User: My target is a sugar transporter from Cyanophyceae, or possibly one domain of it, and my binder is a 71-residue minibinder. What site does it occupy?

Target: MTLLRLKPVGKRWVAPLPLLLALGLSSPTLPIAAAELRREAIAQAGPSSTGFETTLQDDAYILGSGDGLSLRFLAVEDLSGPLEILNDGTASLPLLGSVMLSGLTLSQASLWLETLYKNQLQRPDLLLSVVRPRPLRIAVVGEVERPGLYTLTTSEASTTQASVSISGPPTLVDAIQKAGGITSMANLQRVVVQRRLPGADSRFKRTRVDLLALVRDGDQLQNPLLFDGDTIKLERVAQEDASNSAKLAVTTLAPTQITVNVIGEVKSPGRLQVPASTPLMQAILAAGGVETWRAKTSQLELVRINRNGSAMRRQYRLDYNQGVSTASNPPLVDGDTVIVNRSRYAISADAIGAVSQPLSGLVNVLTLFRLLDSNN

Starting binder: MSDKDKAMKILLDAFKQQFLLSQNWEDVDENLNFTKEEEVEYQAKEAKKQYPEATEENIEYFRKELKKAIS

Model: The site has two main parts. The binder's first helix lies against a largely nonpolar patch around target Met100, Leu104 and Trp112. Its loop and second helix meet a mostly basic stretch that includes target Arg203, Lys205 and Arg206. All structures here are computed rather than measured, as is every verdict on whether a replacement strengthens, weakens or maintains binding. Each candidate is built on and compared with the best design so far, called the template.

User: What happens with Ala7 to Gly?

Model: It comes out ahead in the prediction and becomes the template. Ala7, in the first helix, rests against target Trp112, whereas glycine hardly reaches that ring, and the binder shifts. Removing the methyl group may let the helix settle more favorably, though the contacts alone don't explain the gain.

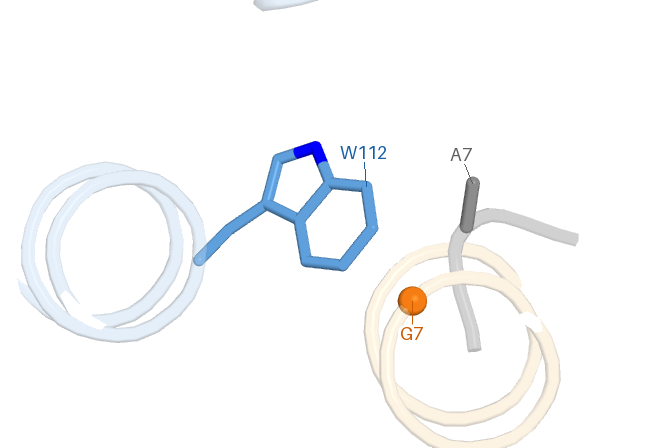
Ala7 to Gly beside target Trp112, with the old side chain in gray, the new in orange and target residues in blue. These views use one predicted model apiece and draw its polar contacts as dashes; the text counts only contacts that most of the models share.

User: How about Leu11 to His?

Model: The prediction puts this candidate ahead, so His11 is carried forward. Leucine at this first-helix position touches target Leu104. Histidine keeps that contact, reaches target Met100 and hydrogen-bonds to its backbone. The binder also moves, bringing its Ile10 against target Leu104. A ring that can both pack and hydrogen-bond plausibly suits a nonpolar patch with exposed backbone.

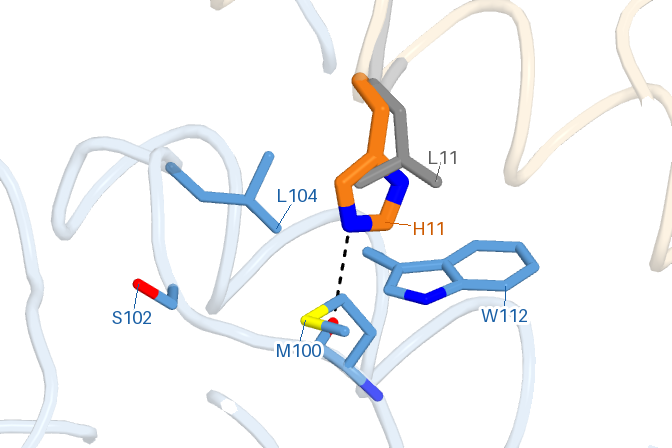
Leu11 to His, with target Met100, Leu104 and Trp112.

User: What if Ala14 to Gly, Gln17 to Ser, Phe19 to Tyr and Gln23 to Leu come together?

Model: The set comes out ahead in the prediction, and all four enter the template. In the first helix, Ala14 leans on target Leu104, which Gly14 only grazes. Ser17 preserves glutamine's hydrogen bond to target Gln108. Tyr19 lies against target Leu197 and Pro198 as phenylalanine does, and adds a hydrogen bond to target Lys205. In the loop, Leu23 loses Gln23's backbone hydrogen bond to that lysine and finds no lasting partner. Elsewhere, binder Lys6 and Ile10 gain contact with target Thr115 and Leu111, respectively. No single replacement can take the credit.

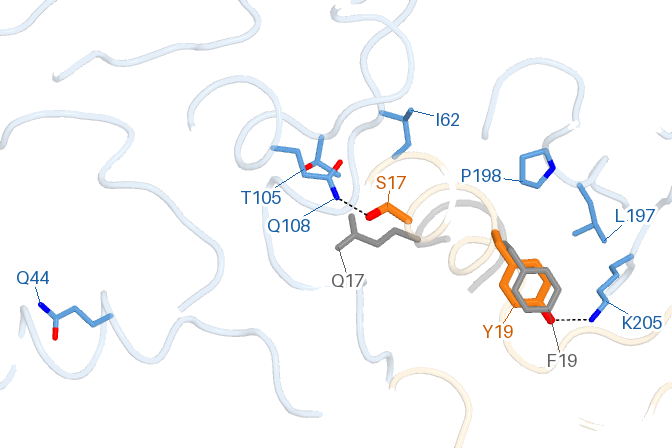
Gln17 to Ser and Phe19 to Tyr, with target Gln108, Leu197, Pro198 and Lys205.

User: What does Asp13 to Leu do?

Model: It comes out about level in the prediction, so the template stays. This first-helix position hydrogen-bonds to target Gln108 through its backbone, which leucine supplies just as aspartate does.

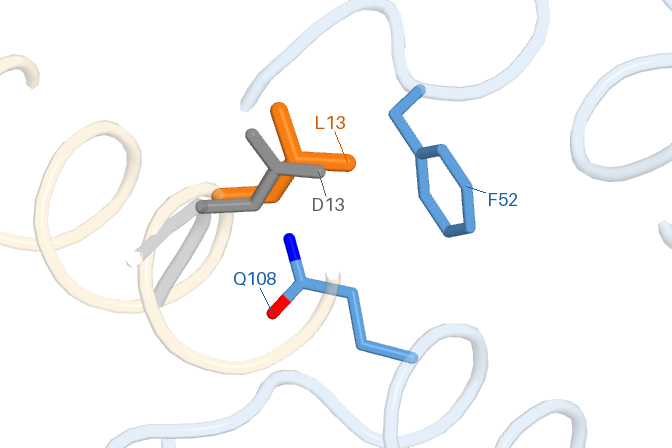
Asp13 to Leu, with target Phe52 and Gln108.

User: And Phe15 to Trp?

Model: The prediction is roughly a tie, and Phe15 remains. Either ring extends from the first helix onto target Pro198 and Gly199. Some contacts change elsewhere, but the larger ring finds no new partner, suggesting that phenylalanine already covers this loop adequately.

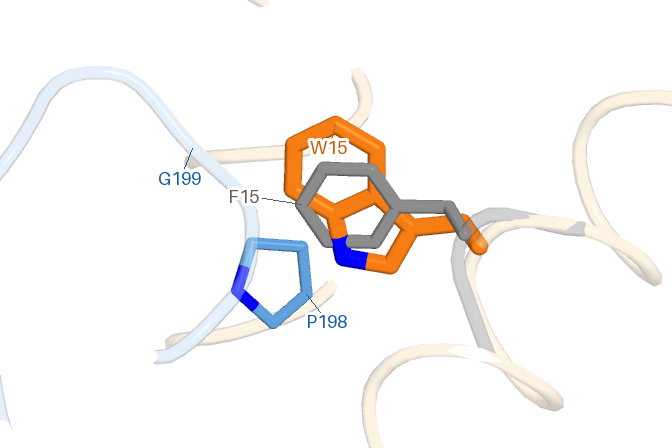
Phe15 to Trp, with target Pro198 and Gly199.

User: How does Trp25 to Thr fare?

Model: It comes out far behind in the prediction and is dropped. From the binder's loop, Trp25 spans target Val193, Arg195, Lys205, Arg206 and Thr207. Threonine no longer reaches Val193 or Arg195. The binder shifts, and despite some new contacts, its first helix loses touch with target Leu111 and Thr115. The broad ring probably anchors the loop across these target strands.

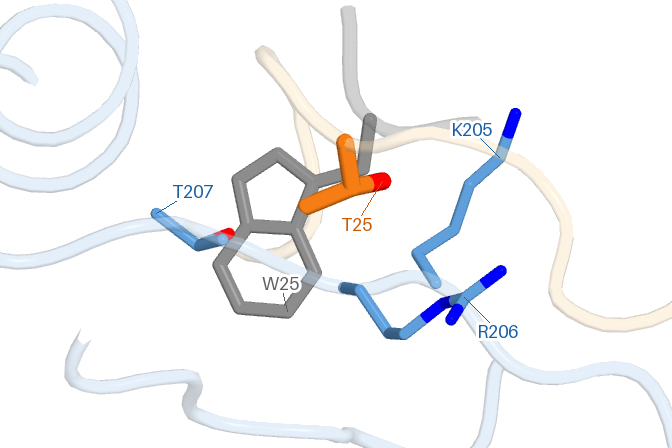
Trp25 to Thr, with target Lys205, Arg206 and Thr207, and the old binder laid onto the new pose.

User: What about Tyr42 to Pro?

Model: This candidate falls far behind in the prediction, so Tyr42 stays. The tyrosine, in the second helix, hydrogen-bonds to target Asp201 and lies against both it and target Arg203. The proline variant cannot be placed reliably, so its contacts are unknown. Proline removes the aromatic ring and hydroxyl and lacks the backbone NH a helix uses, so lost contacts and a distorted helix could both contribute.

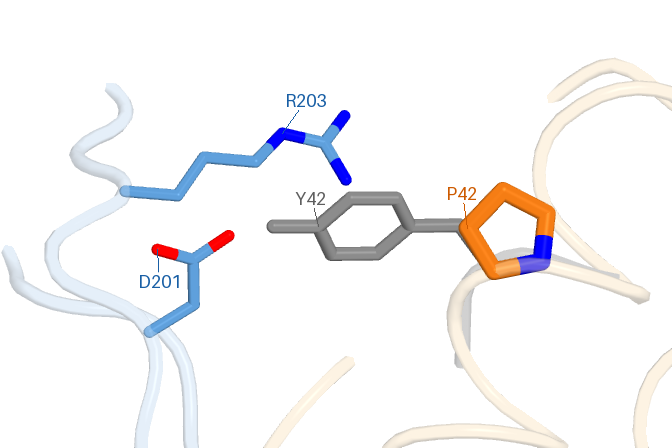
Tyr42 to Pro, with target Asp201 and Arg203, and the variant laid onto the earlier design's pose.

User: Suppose His11 to Phe, Leu21 to Phe, Val28 to Pro and Gln50 to Glu are combined?

Model: Together they come out behind in the prediction, and none is kept. Phe11 covers the nonpolar patch but loses the hydrogen bond to target Met100. In the first helix, Phe21 gains target Ala60 and Ile62 but gives up a backbone hydrogen bond to target Arg195. In the loop, Val28 pairs backbone to backbone with target Phe204; proline, having no NH, loses that bond along with contact to target Gln194 and Lys205. Gln50, in the second helix, only brushes target Gly199, and glutamate has no consistent contact. The lost hydrogen bonds may matter, but this candidate cannot separate their effects.

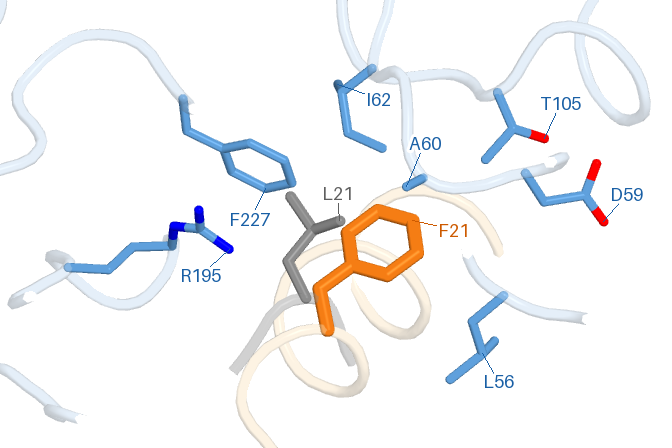
Leu21 to Phe within the combined candidate, with target Ala60, Ile62, Arg195 and Phe227.

User: Where does Lys6 to Ile land?

Model: About level in the prediction, leaving the template unchanged. Lys6, in the first helix, hydrogen-bonds to target Thr115 but sits near the like charge of target Lys118. Isoleucine still touches Thr115, with neither the bond nor the repulsion, so the effects may cancel.

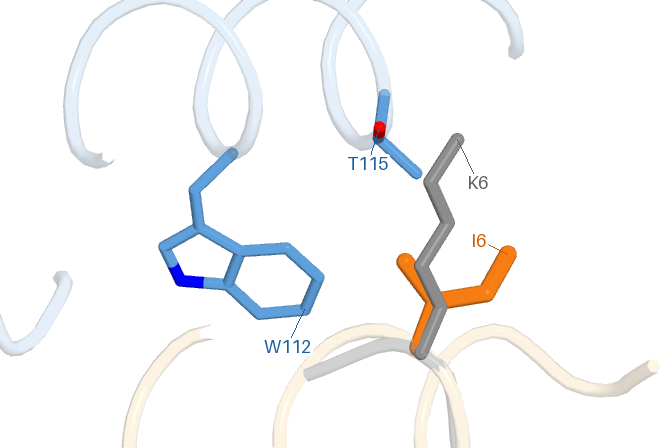
Lys6 to Ile, with target Trp112 and Thr115, and the old binder laid onto the new pose.

User: What comes of Asp13 to Ala?

Model: It is neither clearly ahead nor behind in the prediction, and Asp13 stays. The backbone hydrogen bond to target Gln108 survives again. The binder shifts and picks up contacts with target Phe52, Leu56 and Ile62, so extra contacts need not improve predicted binding.

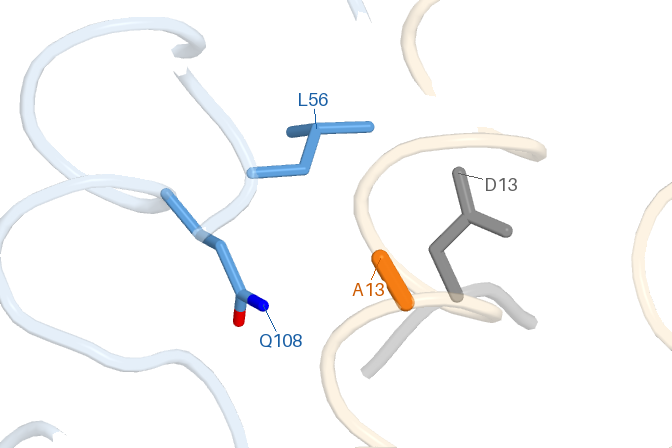
Asp13 to Ala, with target Leu56 and Gln108.

User: And Asp3 to Ala?

Model: Candidate and template come out about even in the prediction, so the template stands. Near the start of the first helix, Asp3 hydrogen-bonds to target Asn119, while alanine merely skims target Trp112. That bond apparently adds little, perhaps because water competes for it.

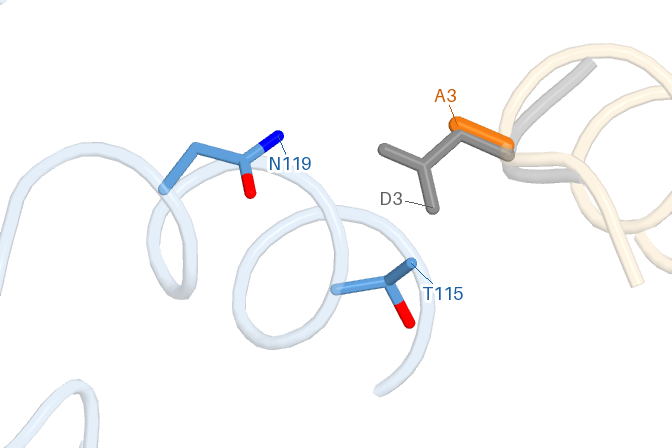
Asp3 to Ala, with target Thr115 and Asn119.

User: What does Leu21 to Phe do alone?

Model: It comes out behind in the prediction, and Leu21 is retained. Both residues touch target Phe227. The ring again adds target Ala60 and Ile62 at the expense of the backbone hydrogen bond to target Arg195, and binder Tyr19 loses its bond to target Lys205. The extra bulk may unseat this end of the helix. It could also have contributed to the combined candidate's setback.

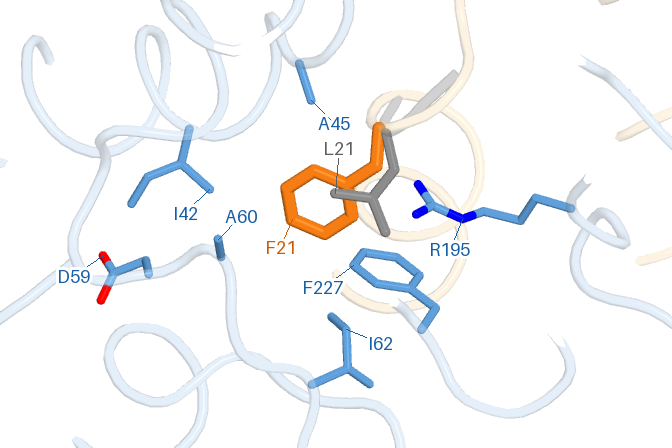
Leu21 to Phe, with target Ala60, Ile62, Arg195 and Phe227, and the old binder laid onto the new pose.

User: How does Trp25 to Tyr compare?

Model: The prediction has it about level, so Trp25 stays. Tyrosine loses target Val193 but still spans from target Lys205, Arg206 and Thr207 to Arg195, where it adds a hydrogen bond. Set beside threonine, this suggests that the position needs a large aromatic side chain, and either ring serves.

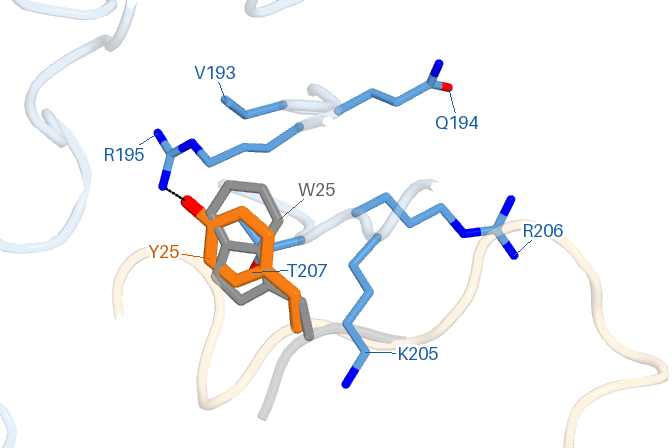
Trp25 to Tyr, with target Val193, Arg195, Lys205, Arg206 and Thr207.

User: What happens with Gly14 to Gln?

Model: It comes out far behind in the prediction and is discarded. Glycine sits just at the edge of contact with target Gly103, Leu104 and Gln108. Glutamine presses on Gly103 and hydrogen-bonds to Gln108, but the binder shifts, separating its Lys6 from target Thr115 and its Ile10 from target Leu111. A long side chain probably props the helix away where glycine, or the earlier alanine, fits more easily.

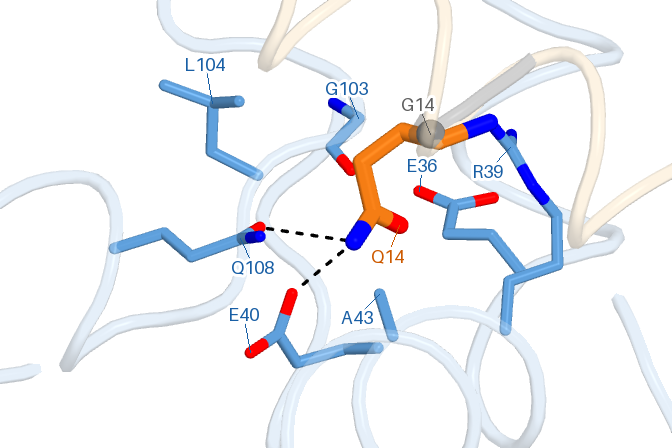
Gly14 to Gln, with target Gly103, Leu104 and Gln108, and the old binder laid onto the new pose.

User: Which design is best overall?

Model: The template carrying Gly7, His11, Gly14, Ser17, Tyr19 and Leu23. It comes out far ahead of the start in the prediction, with a confidently modelled interface.

Final binder: MSDKDKGMKIHLDGFKSQYLLSLNWEDVDENLNFTKEEEVEYQAKEAKKQYPEATEENIEYFRKELKKAIS

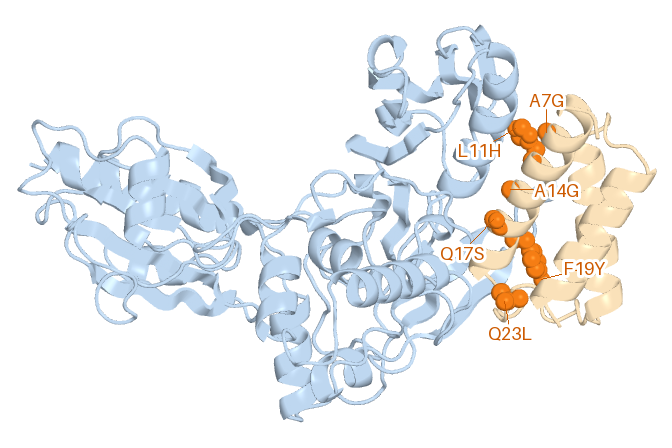
The whole final complex, with the target pale blue, the binder pale orange and side chains that differ from the start as orange spheres.

User: What does this target want from a binder?

Model: The predictions favor a first helix lying close to the nonpolar patch, with glycine at binder position 7, a very small residue at 14, and histidine at 11 for packing and hydrogen bonding. They also favor leucine over phenylalanine at 21, a large aromatic at 25, and keeping Tyr42 against target Asp201 and Arg203. Ser17, Tyr19 and Leu23 are supported only as part of a group, while positions 3, 6, 13 and 15 tolerate the replacements tried.

In the model, binder Ile10 fills the nonpolar patch, Glu26 and Val28 pair with the target's backbone, and Glu26, Asp27, Glu30 and Glu39 form salt bridges with the basic stretch, though no candidate tests these individually. The predictions argue against extra bulk at 14 or 21, a small residue at 25, and proline at 42 or, less certainly, at 28.